# Catechol 2,3-dioxygenase and an antibody Fv: what does each replacement do?

The target is catechol 2,3-dioxygenase: MNITHASFVTLPVADQDRALRFYTEVLGFEVTADLDMPQGRWLQVAPKGAQTVFTLSGPGMGRGSGGVPREGGAEPGTTRGIMLVTTDVDADCERLAQAGVSVQGPDDLPWGRMAGFQDPDGNGLMLLTEAAQ

The starting design, an antibody Fv numbered sequentially along each chain: VH: EVQLQESGPSLVKPSQTLSLTCSVTGDSIIFGVWSWIRKFPGNKLEYMGYIDFFGITIYHPSLKSRISITRDTSKNQYYLQLNSVTTEDTATYYCARLGRDYWGQGTSVTVSS VL: DIVLTQSPATLSVTPGDSVSLSCRASQSLGTRLHWYQQKSHESPRLLIKYASELLSGIPSRFSGSGSGTDFTLSINSVETEDFGMYFCQQAYSSLLTFGGGTKLEIK

The predicted pose of the binder on its target:
């Protein structure tokens, strides 16, 4: 196999501008792409220097020019299982709480110290400070 | 403030299924890892298993043929089912959040004819 | 699975005594071991995480030490409220296990 990395993960959102503000202003991510495409706005964000990026997929991304969702489009806020590695989950939870984000944890687990939260559309995100060896 | 509360029968007959509910308030169970622990007569603790934020379960090997842990995120509850119980399953059952010091008060279950 | 052996099984002391409780693991855990207290008619309470990190609100007379396979919970000058069961729990494997417990009782 010659796979080198994951290119992107999709985060379905109802409002791409609102999501963009959250990911850049609250999470501190950078815009890695923001393009007008025939099928809709192609909007991507990521932590600085990250190889894998997040696509903030809007309702029109299903290429329904009349606003009708196409087959295969995901409902906003349905993504789960995103784990973001951080060097200081406690500091991050503090910043999230100051921004009005409800945070669960941090919890001490066998694989590290972990917290969870949702973006404005309800997509689930987790923060992990990995366990020391 | 996070609170966990066990509920279910206090008496179950041998060969029946023990069904317990943990009701969680103060936090959503969508995140975190939610566990069941039991304390036997004689003060031994057993970590029965847990359900994680993906809905994936880990069970104690001695129980894996009989145990099921499930959740209902809309009700903010998670559940224990233990099939084919015997008198050796008599214990106090606790629900708890793994990695934080959040425990229910415990519910005493006796398996007896 | 990882076996935790606690000793002694029972420890009878007078208030004011200082005590040490042992937990031995069947394999190295690094420092990934937690200590719980359970008093009669109460749920377990976490005292110490990661072998030596005392939780907020736990009296400073409690301390933990050790790494690898040998761990110790120490209580300096036992108070009457300290009597009960003490359990170690390994946090190394996703298949979590408890030790057999040490009962701390009044002499």
């Amino acid at each position: 196999m010659n796979i080198t990395h994951a290119s992107f993960v999709t985060l379905p959102v109802a409002d791409q501008d609102r999501a963009l503000r959250f990911y850049t202003e609250v999470l501190g991510f950078e815009v890695t792409a923001d393009l007008d495409m025939p099928q809709g706005r192609w909007l991507q964000v990521a932590p600085k220097g990250a190889q894998t990026v997040f696509t903030l997929s809007g309702p029109g991304m299903g290429r329904g020019s009349g606003g009708v969702p196409r087959e295969g489009g995901a409902e906003p806020g349905t993504t789960r299982g995103i784990m973001l590695v951080t060097t200081d989950v406690d500091a991050d939870c503090e910043r999230l709480a100051q921004a009005g984000v409800s945070v669960q944890g941090p919890d001490d687990l066998p694989w590290g110290r972990m917290a969870g939260f949702q973006d404005p559309d309800g997509n689930g995100l987790m923060l992990l400070t990995e366990a020391a060896q | 403030e996070v609170q966990l509360q066990e509920s279910g029968p206090s008496l179950v007959k041998p060969s029946q299924t023990l069904s317990l509910t943990c009701s969680v308030t103060g936090d959503s169970i969508i995140f975190g890892v939610w566990s069941w622990i039991r304390k036997f007569p004689g003060n031994k603790l057993e970590y029965m298993g847990y359900i994680d934020f993906f809905g994936i379960t880990i069970y104690h090997p001695s129980l894996k043929s009989r145990i099921s842990i499930t959740r209902d995120t809309s009700k903010n509850q998670y559940y224990l089912q233990l099939n084919s119980v015997t008198t050796e399953d008599t214990a106090t059952y606790y629900c708890a959040r793994l990695g934080r010091d959040y425990w229910g008060q415990g519910t005493s279950v006796t398996v007896s004819s | 699975d990882i076996v935790l052996t606690q000793s002694p099984a029972t420890l009878s002391v007078t208030p004011g005594d200082s005590v040490s409780l042992s937990c031995r693991a069947s394999q190295s855990l690094g420092t990934r071991l937690h200590w719980y207290q359970q008093k009669s008619h109460e749920s377990p309470r976490l005292l110490i995480k990661y072998a030596s990190e005392l939780l907020s609100g736990i009296p400073s007379r409690f301390s933990g030490s050790g790494s690898g396979t040998d761990f110790t919970l120490s209580i300096n000058s036992v108070e009457t409220e300290d009597f009960g069961m003490y359990f170690c729990q390994q946090a190394y494997s996703s298949l979590l296990t408890f030790g057999g417990g040490t009962k701390l009782e009044i002499k």

The structures and the binding outcomes below are all computed from predicted interfaces; none has been measured.

## Tyrosine in place of heavy Asp27, glycine in place of heavy Arg97

What happens when the first step puts tyrosine in place of heavy Asp27, in CDR-H1, and glycine in place of heavy Arg97, in CDR-H3? In the starting design, which is the first reference, Asp27 lies against the target's Gln104, and Arg97 forms a salt bridge with the target's Asp107.

The pair is predicted to weaken binding, so the reference stays. The model finds no reliable placement for the variant, so its new contacts are unknown. One likely factor is that glycine has no side chain with which to answer Asp107's negative charge. The share owed to Tyr27 can't be separated.

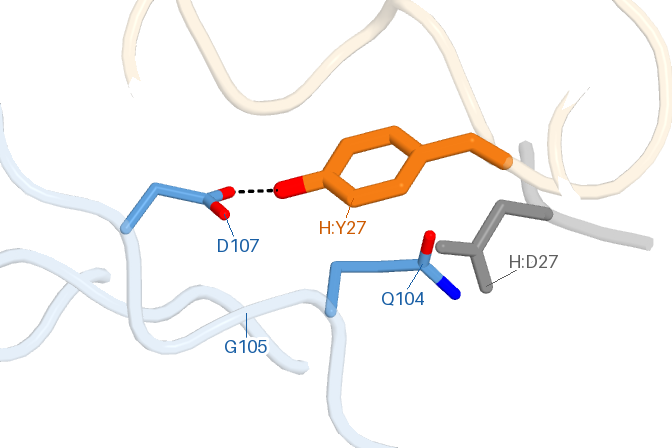
Close-up of tyrosine in place of heavy Asp27, near the target's Gln104, Gly105 and Asp107, with the old side chain gray, the new one orange and the target's residues blue. Here and below, any dashes link polar atoms that lie close in one sampled model; the text follows the consensus of the predictions, so the two can differ.

## Tryptophan in place of heavy Phe31, phenylalanine in place of heavy Leu98

Can larger aromatic side chains do more here? Heavy Phe31, in CDR-H1, rests against the target's Gln104, Gly116, Phe117, Gln118 and Gly124. Heavy Leu98, in CDR-H3, covers the target's Leu109. Tryptophan replaces the first and phenylalanine the second.

Binding is predicted to weaken, and the reference is unchanged. Again the variant's pose is too uncertain to read contacts from. Both new side chains are bulkier than the old ones, so crowding is a possible cause, though the step doesn't show at which position.

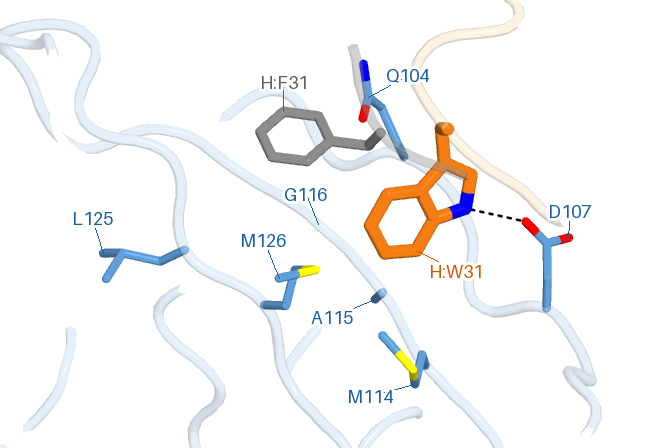
Close-up of tryptophan in place of heavy Phe31, with the target's Gln104, Gly116 and Met126 among the residues drawn.

## Serine in place of heavy Asp27, leucine in place of heavy Phe53

Does heavy Phe53 need its ring? This CDR-H2 residue packs against the target's Met83, Met114 and Met126. Leucine in its place stays nonpolar but is not aromatic. In the same step, serine in place of heavy Asp27 removes a negative charge beside the target's Gln104.

The two replacements together are predicted to weaken binding, and neither is kept. No trustworthy pose shows what Leu53 or Ser27 touches. The loss of an aromatic surface facing three methionines may contribute.

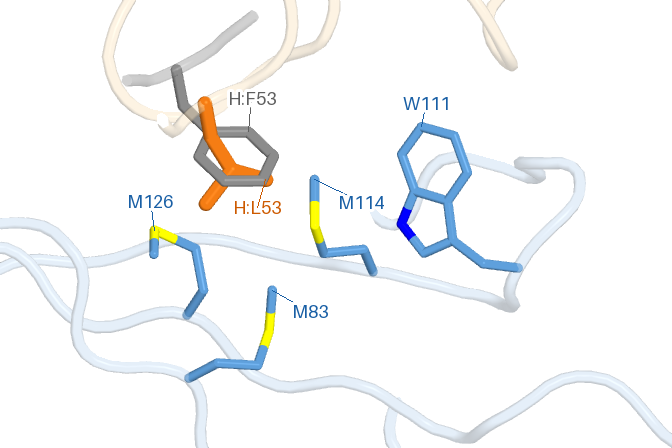
Close-up of leucine in place of heavy Phe53, with the target's Met83, Trp111, Met114 and Met126.

## Methionine in place of heavy Phe31, arginine in place of light Tyr50

What if heavy Phe31 gives way to a flexible, nonpolar methionine, while arginine takes the place of light Tyr50? Phe31 still has its broad contact with Gln104, Gly116, Phe117, Gln118 and Gly124 of the target. Light Tyr50, in CDR-L2, packs on the target's Asp108 and hydrogen-bonds to it.

This step, too, is predicted to weaken binding, and the reference stands. The model doesn't settle on a pose. Arginine's charge is opposite to Asp108's, so charge at that contact doesn't explain the result; losing the ring at heavy position 31 might.

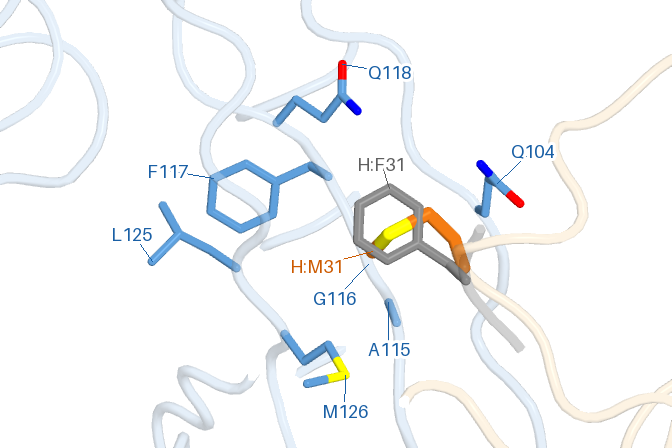
Close-up of methionine in place of heavy Phe31, laid onto the earlier design's pose, with the target's Gln104, Phe117, Gln118 and Met126 among the residues drawn.

## Valine in place of heavy Ile30, aspartate in place of heavy Gly99

How much does a small residue matter at the tip of CDR-H3? Heavy Gly99 shares a backbone-to-backbone hydrogen bond with the target's Asp108. Aspartate replaces it, while valine replaces heavy Ile30, a CDR-H1 residue that only grazes the target's Arg80 and Gln118.

The prediction is weaker binding, and the reference remains as it was. The variant has no dependable pose. A plausible reason is repulsion, since Asp99 brings a negative charge towards the target's own Asp107 and Asp108.

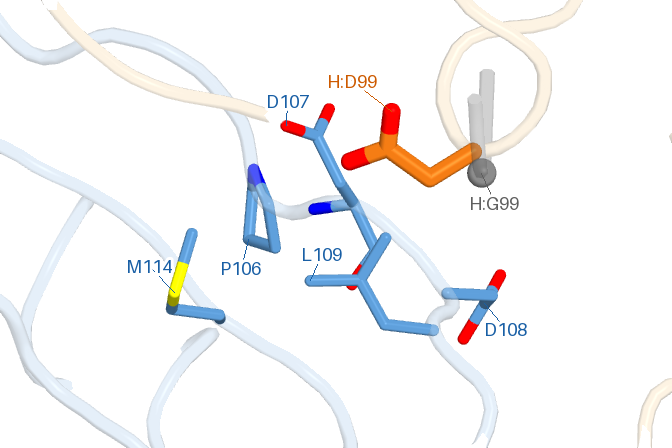
Close-up of aspartate in place of heavy Gly99, laid onto the earlier design's pose, with the target's Asp107, Asp108 and Leu109 among the residues drawn.

## Alanine in place of heavy Gly32, methionine in place of light Ala91

Is there room to fill around the target's Pro110? Light Ala91, in CDR-L3, makes only slight contact with it, and methionine takes its place. Alanine also replaces heavy Gly32, a CDR-H1 residue with faint contact to the target's Asp107 and Met114.

Together these are predicted to strengthen binding greatly, and both are carried into the new reference. Light Met91 now packs on the target's Leu109 and Pro110, while heavy Ala32 still only brushes Asp107. The longer nonpolar side chain probably helps by covering nonpolar surface, though the step doesn't isolate it from Ala32.

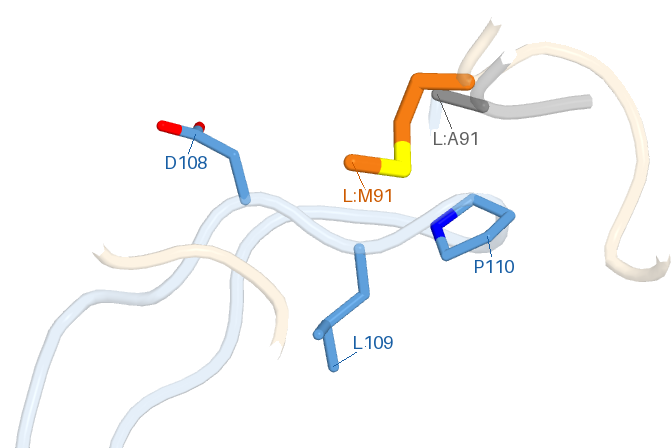
Close-up of methionine in place of light Ala91, with the target's Asp108, Leu109 and Pro110.

## Tyrosine in place of heavy Phe53, aspartate in place of heavy Phe54

Could a ring with a polar group suit the methionine patch? Tyrosine replaces heavy Phe53, which packs on the target's Met83, Met114 and Met126. Next to it in CDR-H2, aspartate replaces heavy Phe54, which lies on the target's Gly81.

The pair is predicted to strengthen binding, and both replacements join the reference. Tyr53 keeps all three methionines, adds packing on the target's Trp111 and hydrogen-bonds to it. Asp54 has little contact with Gly81. Tyrosine's mix of aromatic and polar character likely suits this patch, but Asp54's part is unresolved.

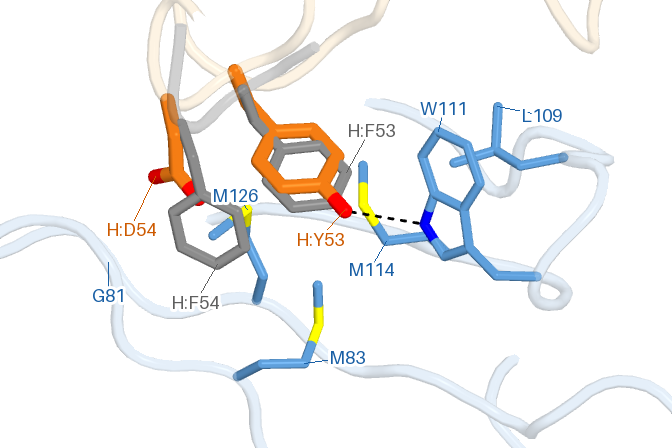
Close-up of tyrosine in place of heavy Phe53 and aspartate in place of heavy Phe54, with the target's Gly81, Met83, Trp111, Met114 and Met126 among the residues drawn.

## Lysine in place of heavy Arg97, phenylalanine in place of heavy Leu98

Is a positive charge at heavy position 97 enough? Arg97 forms the salt bridge with the target's Asp107, and lysine would keep the charge. Phenylalanine replaces its neighbour Leu98, which packs on the target's Leu109.

Binding is predicted to weaken greatly, and the reference keeps Arg97 and Leu98. With no confident placement, the contacts can't explain why. Lysine retains the charge, so charge alone doesn't account for the loss; the bulkier Phe98 may be partly responsible.

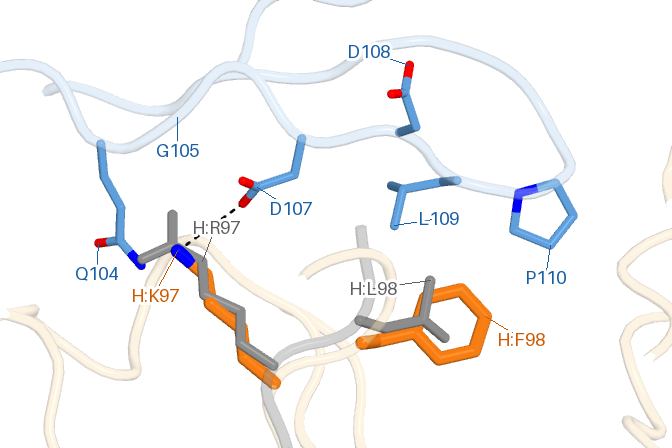
Close-up of phenylalanine in place of heavy Leu98 and lysine in place of heavy Arg97, with the target's Asp107, Asp108 and Leu109 among the residues drawn.

## Aspartate in place of heavy Tyr53, threonine in place of light Leu96

What does a small, charged side chain do among the methionines? Aspartate replaces heavy Tyr53, which touches the target's Met83, Trp111, Met114 and Met126. Threonine replaces light Leu96, a CDR-L3 residue just reaching the target's Pro110.

The step is predicted to weaken binding greatly, and the reference is retained. Asp53 holds on only to Met114, and Thr96 has no lasting contact. Heavy Arg100 also loses its packing on the target's Gly105. A charged group is probably a poor match for this largely nonpolar patch.

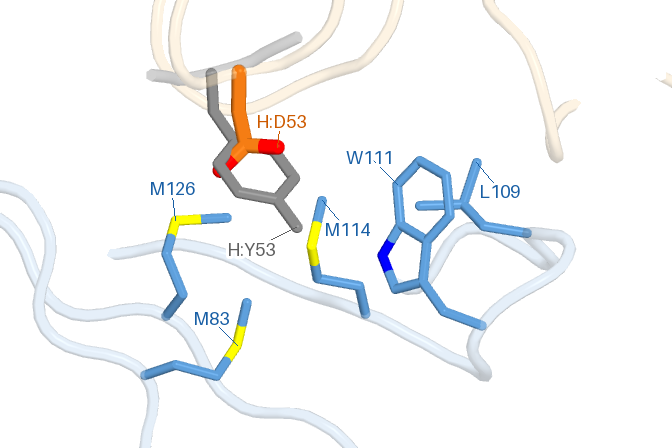
Close-up of aspartate in place of heavy Tyr53, with the target's Met83, Trp111, Met114 and Met126 among the residues drawn.

## Threonine in place of heavy Ser28, leucine in place of heavy Tyr53

And if position 53 is nonpolar, but without a ring? Leucine replaces heavy Tyr53, with its packing on the target's methionines and its packing and hydrogen bond to Trp111. Threonine replaces heavy Ser28, in CDR-H1, whose backbone hydrogen-bonds to the target's Gln104.

Weaker binding is predicted, and the reference doesn't change. Thr28 keeps the backbone hydrogen bond. Leu53 keeps Met114 and Met126 but loses Met83 and Trp111, so the missing ring and polar group are the likelier cause.

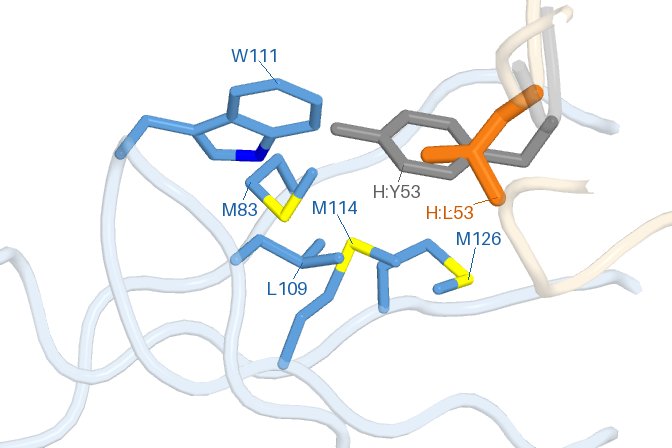
Close-up of leucine in place of heavy Tyr53, with the target's Met83, Trp111, Met114 and Met126 among the residues drawn.

## Proline in place of light Tyr50, proline in place of light Ser93

Can proline serve in two light-chain loops at once? One replaces light Tyr50, which packs on and hydrogen-bonds to the target's Asp108. The other replaces light Ser93, in CDR-L3, which has slight contact with the target's Pro110.

The double replacement is predicted to weaken binding, so neither proline is kept. Pro93 gains packing on Pro110, but Pro50 has no steady contact, and heavy Arg100 loses its packing on Gly105. Proline lacks the polar group that tyrosine offers Asp108, which may outweigh the gain.

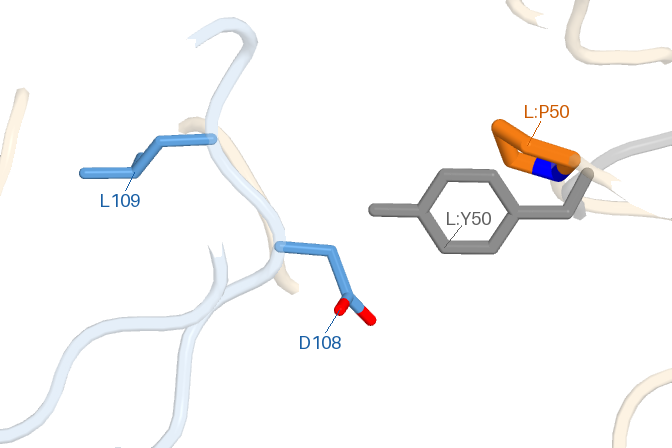
Close-up of proline in place of light Tyr50, with the target's Asp108 and Leu109.

## Glutamate in place of heavy Ile30, asparagine in place of light Arg32

What if the charges at the edges are redrawn? Glutamate replaces heavy Ile30, which skims the target's Arg80. Asparagine replaces light Arg32, in CDR-L1, whose side chain hydrogen-bonds to the backbone of the target's Pro110.

The step is predicted to strengthen binding, and both replacements enter the reference. Glu30 forms a salt bridge with Arg80, a natural pairing of opposite charges and the likely source of the gain. Asn32 has no steady contact, so the old hydrogen bond is gone, yet light Met91 now also packs on the target's Asp108.

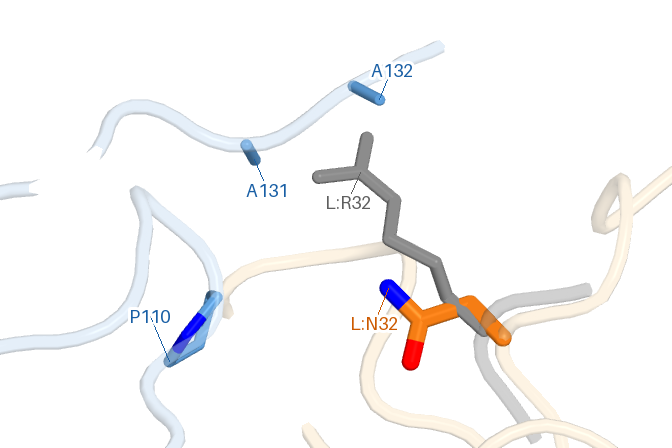
Close-up of asparagine in place of light Arg32, with the target's Pro110, Ala131 and Ala132.

## Leucine in place of heavy Asp52, proline in place of light Leu95

Does adding a nonpolar contact always pay? Leucine replaces heavy Asp52, in CDR-H2, and proline replaces light Leu95, in CDR-L3. Neither original residue has a steady contact with the target.

Binding is predicted to weaken greatly, and the reference stays put. Leu52 does pack on the target's Trp111, but heavy Tyr53 loses its hydrogen bond to that same residue, and light Met91 loses Asp108. These losses fit the direction of the result, but don't show which replacement causes it.

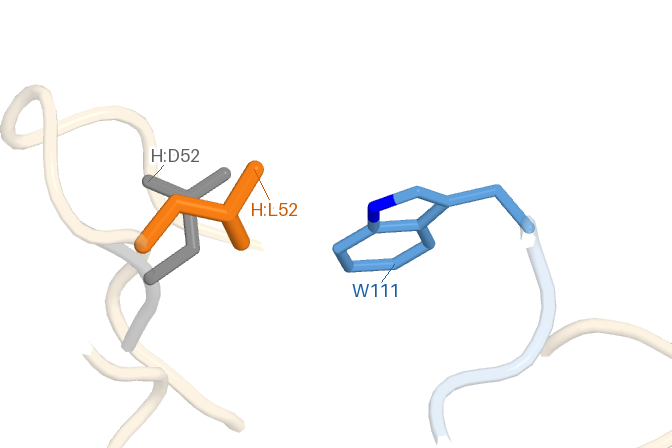
Close-up of leucine in place of heavy Asp52, with the target's Trp111.

## Threonine in place of heavy Val33, valine in place of light Leu29

Would a polar side chain of similar size do at heavy position 33? Val33, in CDR-H1, packs on the target's Leu109 and Trp111, and threonine replaces it. Valine replaces light Leu29, in CDR-L1, which has no steady contact.

The pair is predicted to weaken binding, and the reference holds. Thr33 barely meets Leu109, and heavy Tyr53 loses both its packing on and its hydrogen bond to Trp111. Threonine's polarity is probably a poorer match for this nonpolar spot.

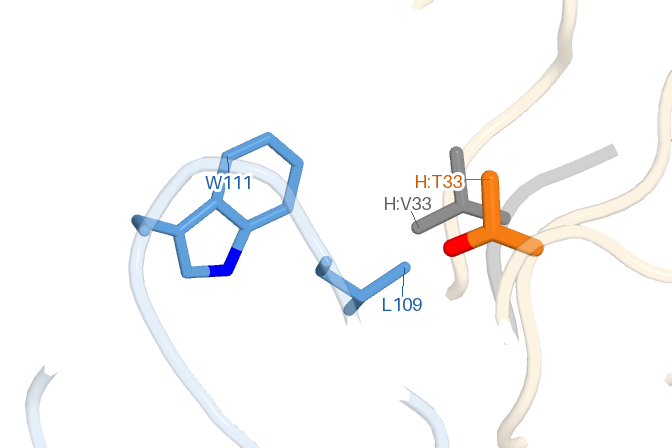
Close-up of threonine in place of heavy Val33, with the target's Leu109 and Trp111.

## Which design comes out best?

It is the reference left standing, with heavy Glu30, Ala32, Tyr53 and Asp54 and light Asn32 and Met91. It is predicted to bind much more strongly than the starting design: VH: EVQLQESGPSLVKPSQTLSLTCSVTGDSIEFAVWSWIRKFPGNKLEYMGYIDYDGITIYHPSLKSRISITRDTSKNQYYLQLNSVTTEDTATYYCARLGRDYWGQGTSVTVSS VL: DIVLTQSPATLSVTPGDSVSLSCRASQSLGTNLHWYQQKSHESPRLLIKYASELLSGIPSRFSGSGSGTDFTLSINSVETEDFGMYFCQQMYSSLLTFGGGTKLEIK

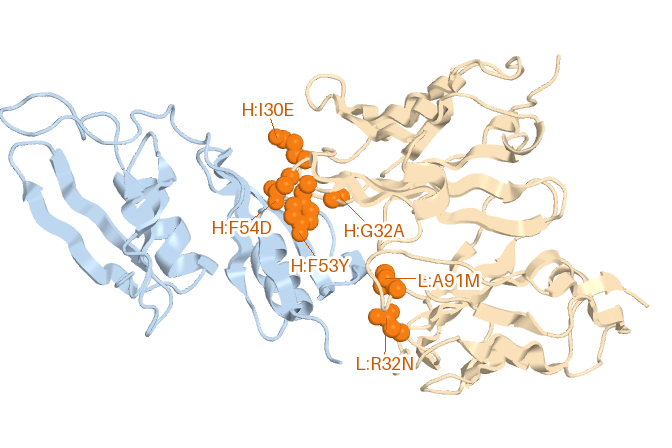
The whole final complex, with the target pale blue, the binder pale orange and the side chains that differ from the start shown as orange spheres.

## What does this target want from a binder?

The predictions favor an aromatic side chain with a polar group at heavy position 53, set among the target's Met83, Trp111, Met114 and Met126. Leucine and aspartate there both come out worse, always alongside another replacement. Nonpolar side chains are favored at heavy 33 and 98, facing Leu109, and a long one at light 91, over Leu109 and Pro110. Phenylalanine at heavy 98 is best avoided, though it was never tried alone.

Charge should complement the target: glutamate at heavy 30 for Arg80, and arginine at heavy 97 for Asp107, where neither glycine nor lysine is favored in the pairs tried. The predictions also favor keeping glycine at heavy 99, phenylalanine at heavy 31 and tyrosine at light 50. Light Arg32 seems dispensable, at least alongside Glu30. A new contact is not enough by itself: the steps that add leucine at heavy 52 or proline at light 93 gain packing, yet are predicted to bind less well overall.